An isoleucine sits in a loop of our target, a Rieske domain-containing protein from Hymenobacteraceae, just ahead of two glycines and a proline. It offers a binder both a greasy side chain and a backbone able to form hydrogen bonds.

The target sequence: MRSKRLLLPLLAILTGACSKDSNNNSPIIPYVPVNTQVSINSQLYPDLRQDGGYAYLPEGYKGIIVVRQNAGSYLAFERTCTYDPTNNCVLEVDPSRLYITDPCCGSQFNLQGQVIGGPAISALVQYRTSLVASTLYISN

Our starting minibinder, 78 residues long: SYKKRIRKLKREYNRLARLALRKGDKKIRKRVRRLMRYNKEILKQMKKRAKKPKDYKLLMKFYRRVIKNYYRMLKKIQ

Co-folded model of the target and the binder:
């Protein structure tokens, strides 16, 4: 009975969770430290002054989507789909500006990062945000 | 016409959502109800905005994506 526990540890060790591709082990969305800021008055990001407006920032794993919920509230999401983080696609705000989508798998997320369709079942990874005067601070 | 095509997509969306509620277990039914609630809000906004052919095309695109995702979900239930 004790020697059969070697089969159980070997099965646990043989998990594909550690690597990529031939058994298609996606890494979990890698943690990338983020401590950055953006002015909501920036000429680079004019849409941050409109409700439902957004900006793409380069920080994080595949980038950050910043979405204005209202004048006092911004959310920031990792641009990596929670279904297949290793694909080559980056999350995009649909031209309607009403939802976020992965152009590879077709998963859809509302502007609060929650799943509204697609193979994804988990909400978007969200960064902490804090608005002080006109400066939006974004961190994890 | 765009309106006729949108009505057909809406019927298919509703049919698939109801089928998933009927065939799914408790976990799937809870997920479907949440998806329907979120999709209803987006559909309301898209329908309110729809005035030009581009707007109708975006609405049809949204329906097609949601329909495709329901087909995927239903295949996993089998």
């Amino acid at each position: 009975m004790r020697s059969k526990r070697l089969l159980l540890p070997l099965l646990a060790i043989l998990t594909g969770a550690c690597s990529k591709d031939s058994n298609n082990n996606s890494p979990i969305i890698p943690y990338v430290p983020v401590n950055t800021q953006v002015s909501i008055n920036s000429q680079l990001y004019p849409d941050l002054r409109q409700d439902g407006g957004y900006a793409y920032l380069p920080e994080g794993y595949k980038g950050i989507i910043v979405v204005r919920q209202n004048a006092g509230s911004y959310l920031a999401f990792e641009r990596t789909c929670t279904y297949d983080p290793t694909n080559n696609c980056v999350l995009e705000v649909d031209p309607s500006r009403l939802y976020i989508t992965d152009p590879c798998c077709g998963s859809q997320f509302n502007l609060q990062g929650q799943v509204i369709g697609g193979p994804a079942i988990s909400a978007l990874v969200q960064y902490r945000t804090s608005l002080v005067a006109s400066t939006l601070y974004i961190s994890n | 016409s765009y309106k006729k095509r949108i009505r057909k997509l809406k019927r298919e969306y509703n049919r698939l959502a109801r089928l998933a509620l009927r065939k799914g277990d408790k976990k799937i039914r809870k997920r479907v109800r949440r998806l329907m609630r979120y999709n209803k809000e987006i559909l309301k906004q898209m329908k309110k905005r729809a005035k030009k052919p581009k707007d109708y095309k975006l609405l049809m695109k949204f329906y097609r994506r949601v329909i495709k995702n329901y087909y995927r979900m239903l295949k996993k239930i089998q």

That isoleucine is Ile116. The binder's second helix runs past it toward the target's Leu98, while the third helix reaches from the target's Pro95 to Pro119. Every residue numbered above 78 belongs to the target. All structures and binding effects here are computed predictions, and none has been measured. Each trial makes one mutation in the baseline, the best binder so far.

## Trial 1: Val66

What happens if we change Val66 to Gln in the third helix? The design ranks about the same, so valine stays. Valine only grazes the target's Gln108, whereas glutamine hydrogen-bonds to it and to the Ile116 backbone. New hydrogen bonds evidently do not guarantee a gain.

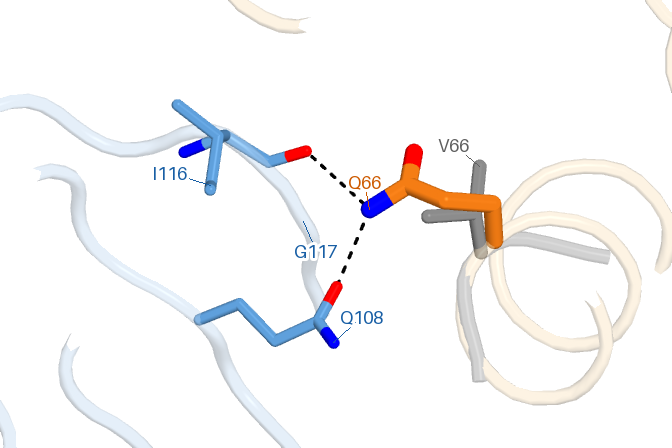
Val66 to Gln, with the old side chain gray, the new one orange, and target residues Gln108, Ile116 and Gly117 blue. In every panel, a dashed line is a polar contact in that particular model; the text follows the consensus of the predictions, so the two can differ.

## Trial 2: Lys61

How about Lys61 to His, on the same helix? The mutation is predicted to be harmless, though it is not kept. Lysine's salt bridge to Asp94 gives way to faint contact with Asp94 and Tyr99, suggesting that this charge pair contributes little.

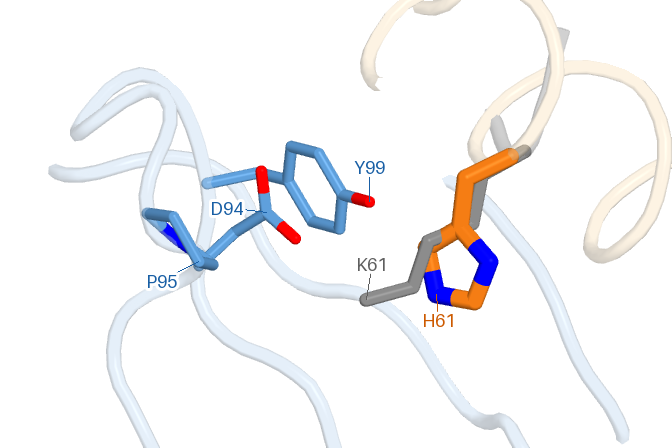
Lys61 to His beside the target's Asp94, Pro95 and Tyr99.

## Trial 3: Ile42

Turning to the second helix, what do you expect from Ile42 to Asp? It ranks lower than the baseline. Isoleucine rests against Leu98, and the variant cannot be placed reliably on the target. A charged carboxylate is probably a poor neighbor for that leucine.

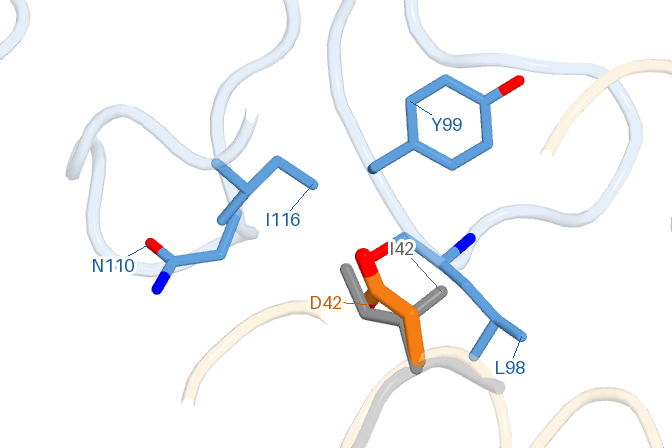
Ile42 to Asp, overlaid on the baseline pose, with target residues Leu98, Tyr99, Asn110 and Ile116.

## Trial 4: Gln45

And one turn along, Gln45 to Tyr? This is predicted to be harmful. Glutamine also lies against Leu98, but the tyrosine variant has no dependable bound arrangement. The rigid ring may fit badly where a flexible chain can adjust.

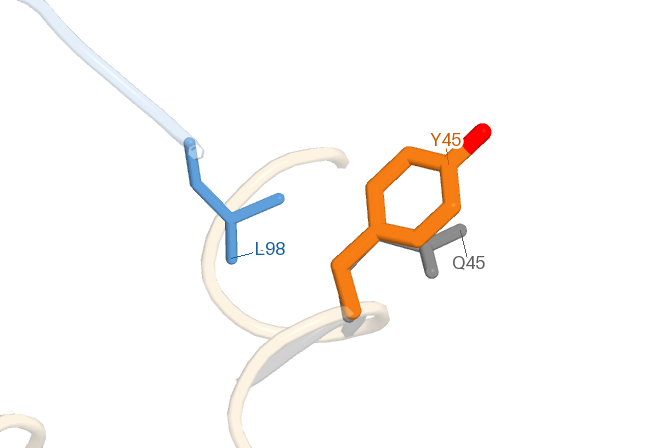
Gln45 to Tyr, overlaid on the baseline pose, beside the target's Leu98.

## Trial 5: Ile42

How does a hydrophobic replacement, Ile42 to Phe, fare? It too ranks lower. Where isoleucine meets Leu98, we again have no trustworthy placement for the variant. Taken with aspartate, this suggests that size and shape matter as well as greasiness.

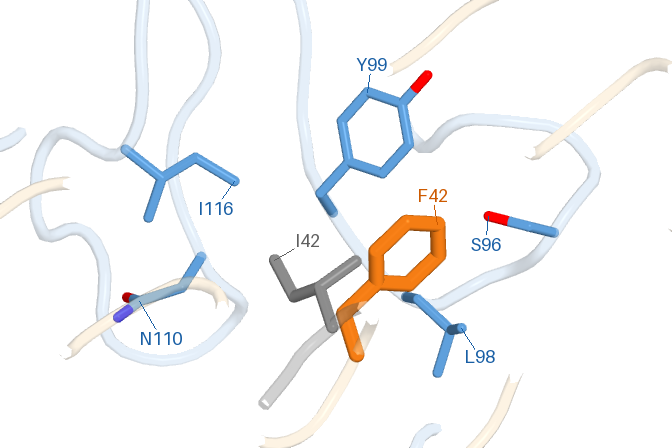
Ile42 to Phe, laid onto the baseline pose, near target residues Leu98, Tyr99 and Ile116.

## Trial 6: Asn39

What follows from Asn39 to Met, also in the second helix? The prediction is that it is harmful. Asparagine hydrogen-bonds to the Ile116 backbone, and methionine has no amide to do likewise. That is a plausible cause, although the variant's position on the target is uncertain.

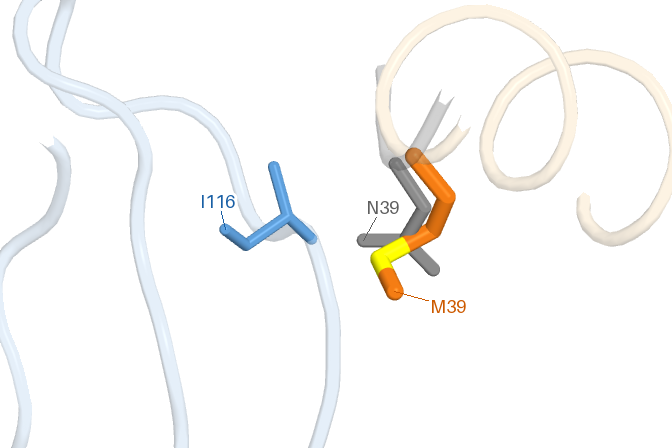
Asn39 to Met, laid onto the baseline pose, beside the target's Ile116.

## Trial 7: Ser1

What does Ser1 to Asp do at the binder's tip? The ranking is essentially unchanged, and the starting design remains our baseline. Neither residue makes lasting contact with the target from this loop, which probably explains the indifference.

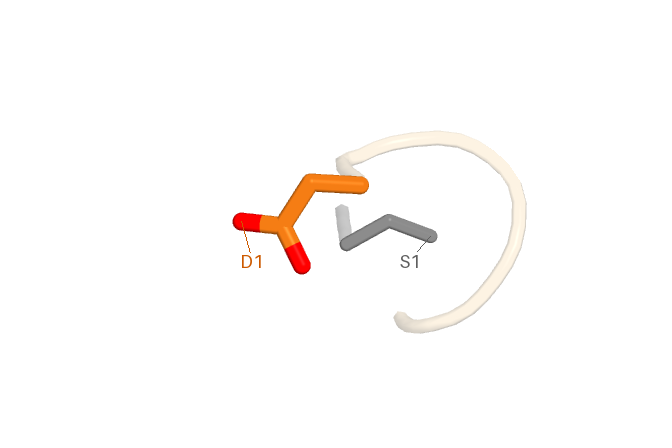
Ser1 to Asp, with no target residue near enough to draw.

## Trial 8: Arg65

Back on the third helix, where would you place Arg65 to Gln? It ranks far higher and becomes the baseline. Arginine hydrogen-bonds to Thr101 and leans on Thr101 and Gln108. Glutamine keeps the Gln108 contact but settles against Gly106, bonding to its backbone. The binder's Asn69 also gains a bond to that backbone while losing contact with Gly117. Glycine leaves its backbone accessible, and a shorter, neutral amide seems well suited to it.

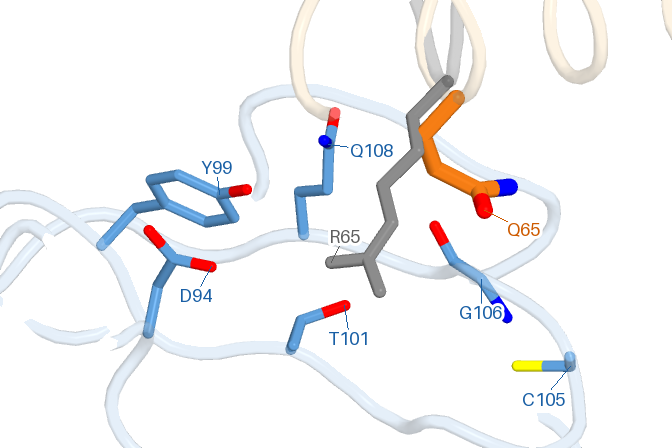
Arg65 to Gln among target residues including Thr101, Gly106 and Gln108.

## Trial 9: Phe62

What if we exchange aromatic rings nearby, Phe62 to Trp? The variant ranks lower. Phenylalanine contacts Tyr99 and Gln108, while tryptophan keeps only Tyr99. The binder's Ile42 also loses contact with Tyr99, although Asn39 gains a bond to the Ile116 backbone. The larger ring may unsettle the surrounding packing.

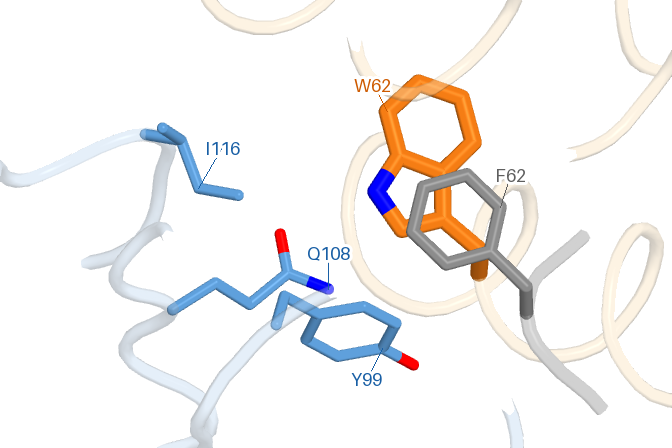
Phe62 to Trp with the target's Tyr99, Gln108 and Ile116.

## Trial 10: Leu35

How does the second helix take Leu35 to Gly? This is predicted to be very harmful. Leucine presses against Ile116, which glycine hardly reaches. The binder's Ile42 loses Ile116 too, and Gln65 leaves Gly106 to bond with Tyr99 and Gln108. Lost packing and glycine's tendency to loosen helices could both contribute.

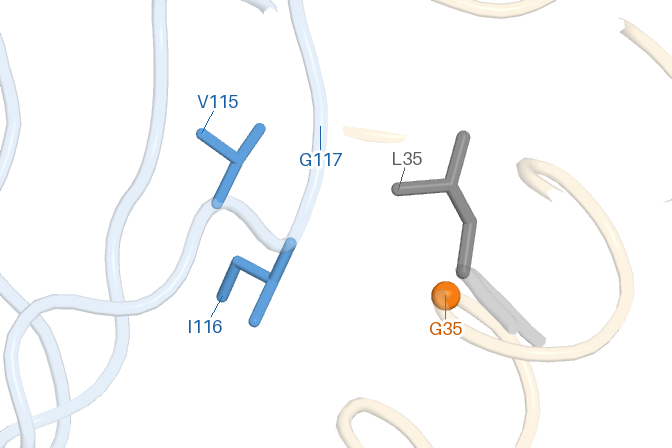
Leu35 to Gly facing target residues Val115, Ile116 and Gly117.

## Trial 11: Asn69

What about Asn69 to Tyr in the third helix? The design ranks far lower. Asparagine bonds to the Gly106 backbone and lies against Gly118, while the variant yields no convincing complex. So close an approach to the target's backbone probably leaves little room for a ring.

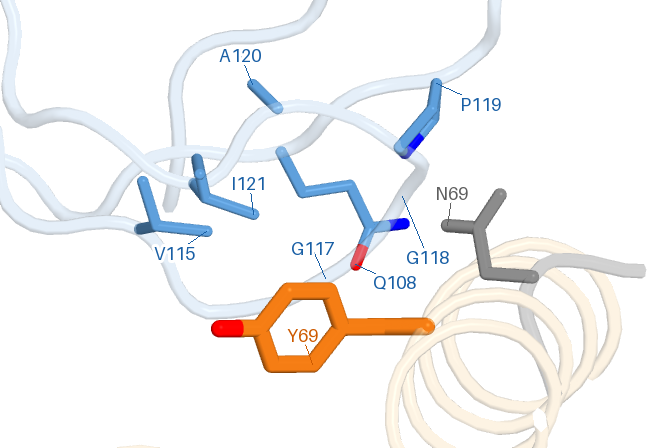
Asn69 to Tyr near target residues including Gln108, Gly117, Gly118 and Pro119.

## Trial 12: Leu58

And Leu58 to Val, earlier in that helix? It is predicted to be strongly harmful. Leucine covers Pro95 and Ser96, but valine merely brushes Ser96. Elsewhere, the binder's Arg31 and Asn39 gain contacts and Ile42 loses Tyr99. Valine is hydrophobic too, so the likely shortcoming is reach.

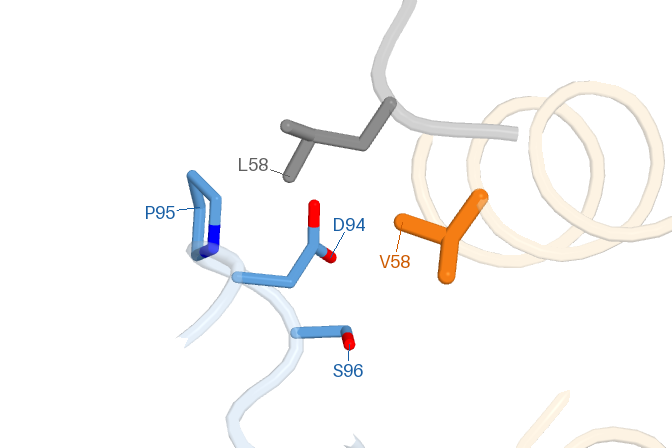
Leu58 to Val beside the target's Asp94, Pro95 and Ser96.

## Trial 13: Tyr38

Which way does Tyr38 to Leu move the design? It ranks higher, and we carry it forward. From the second helix, tyrosine touches Gln114 and Ile116 and hydrogen-bonds to Gln114; leucine retains only Ile116. Meanwhile the binder's Arg31 reaches Ile121, Asn39 bonds to the Ile116 backbone and Phe62 meets Ile116, though Ile42 loses Tyr99 and Ile116. A smaller hydrophobic residue may let the helices seat better around this loop.

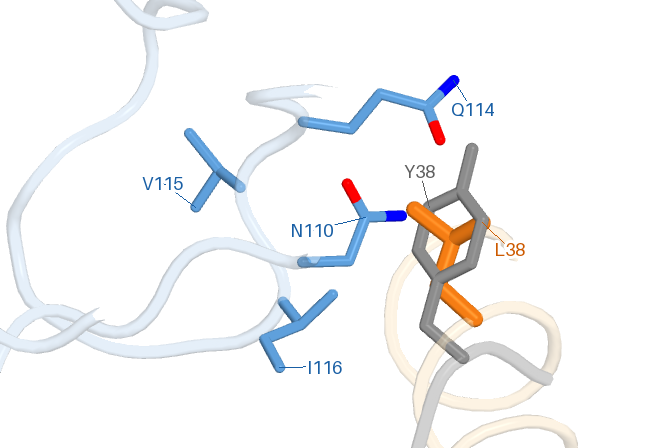
Tyr38 to Leu with target residues Asn110, Gln114, Val115 and Ile116.

## Trial 14: Gln65

With Leu38 in place, what comes of reverting Gln65 to Arg? The reversal ranks lower, so glutamine stays. Arginine gives up Gly106 and keeps Gln108, adding a salt bridge to Asp94, a hydrogen bond to Tyr99 and contact with Thr101. Those attractive contacts do not explain the drop, but both comparisons favor the amide beside Gly106.

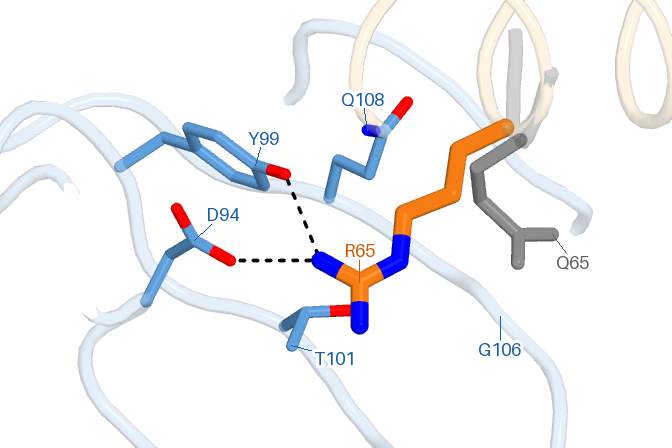
Gln65 to Arg among the target's Asp94, Tyr99, Thr101, Gly106 and Gln108.

## Trial 15: Leu35

How does an isomer compare, Leu35 to Ile? It ranks level with the baseline, which stands. Leucine now touches Val115 and Ile116; isoleucine keeps Ile116, and the binder's Met46 picks up Tyr99. Preserving the Ile116 contact may be enough.

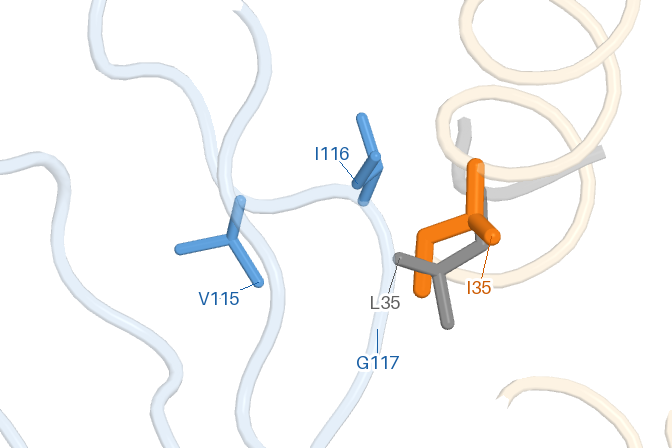
Leu35 to Ile opposite target residues Val115, Ile116 and Gly117.

## Trial 16: Arg34

What would you guess for its neighbor, Arg34 to Gln? The variant ranks far lower. Arginine only skims Gln114, and glutamine has no persistent contact, which hardly accounts for so large a fall. The effect may be indirect, since the binder's Arg31 loses its bond to the Gly118 backbone and Leu35 loses Val115.

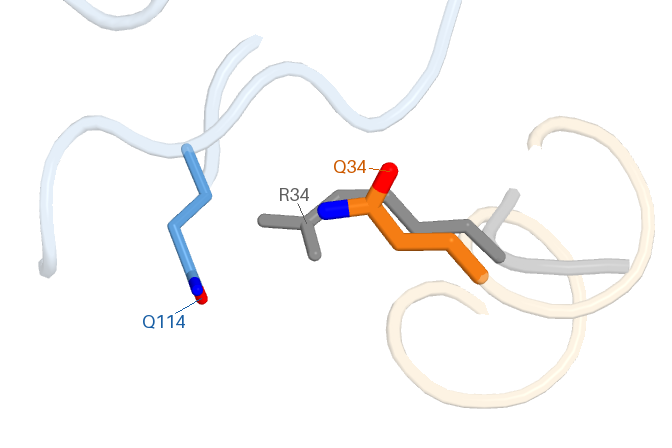
Arg34 to Gln near the target's Gln114.

## Trial 17: Val66

What does Val66 to Gln do on the present baseline? Here it is predicted to be helpful, and it is kept. In place of valine's glancing contact, glutamine lies against Gln108 and hydrogen-bonds to it and to the Ile116 backbone, while the binder's Ile42 loses Leu98. The same bonds bring no gain in the first trial. Leu38, Gln65 or both may position them better, but we cannot separate those possibilities.

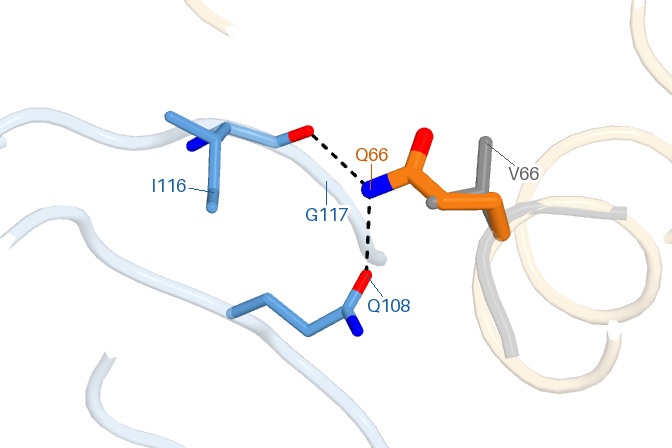
Val66 to Gln with target residues Gln108, Ile116 and Gly117.

## Trial 18: Leu35

What of a polar side chain, Leu35 to Asn? It is predicted to be harmless, and the baseline keeps leucine. Asparagine lets go of Val115 but still rests on Ile116. Considering glycine and isoleucine too, reaching Ile116 appears to matter more here than being hydrophobic.

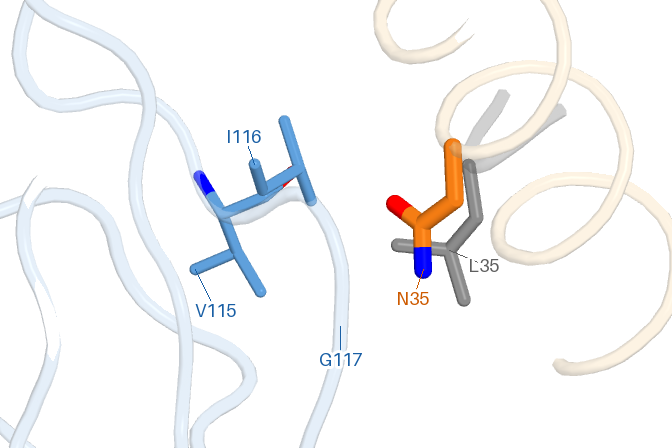
Leu35 to Asn beside the target's Val115, Ile116 and Gly117.

## The design and its target

The best design combines Tyr38 to Leu, Arg65 to Gln and Val66 to Gln. It ranks far higher than the start, and its interface is predicted with confidence.

Its sequence: SYKKRIRKLKREYNRLARLALRKGDKKIRKRVRRLMRLNKEILKQMKKRAKKPKDYKLLMKFYRQQIKNYYRMLKKIQ

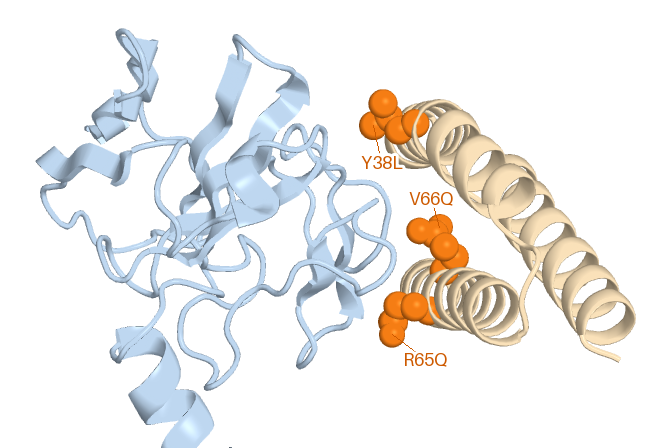
The whole final complex, with the target pale blue, the binder pale orange and the mutated side chains as orange spheres.

So what does this target want? Around its Ile116, the predictions favor moderately sized side chains: leucine at binder position 38, isoleucine at 42, and leucine, isoleucine or asparagine at 35. Phe62 joins them while touching Tyr99, and Leu58 supplies the reach to Pro95 and Ser96.

Along the target's exposed backbone, they favor amides: the binder's Gln65 and Asn69 beside Gly106, and Asn39 and Gln66 bonded to Ile116, with Gln66 helping only in the later background. They also favor keeping Gln45 against Leu98, and Arg34 despite its slight contact, whereas the Lys61 salt bridge looks dispensable.

The choices they disfavor are bulkier rings at 42, 45, 62 and 69, aspartate at 42, methionine at 39, arginine at 65, and side chains too short to reach the target at 35 and 58.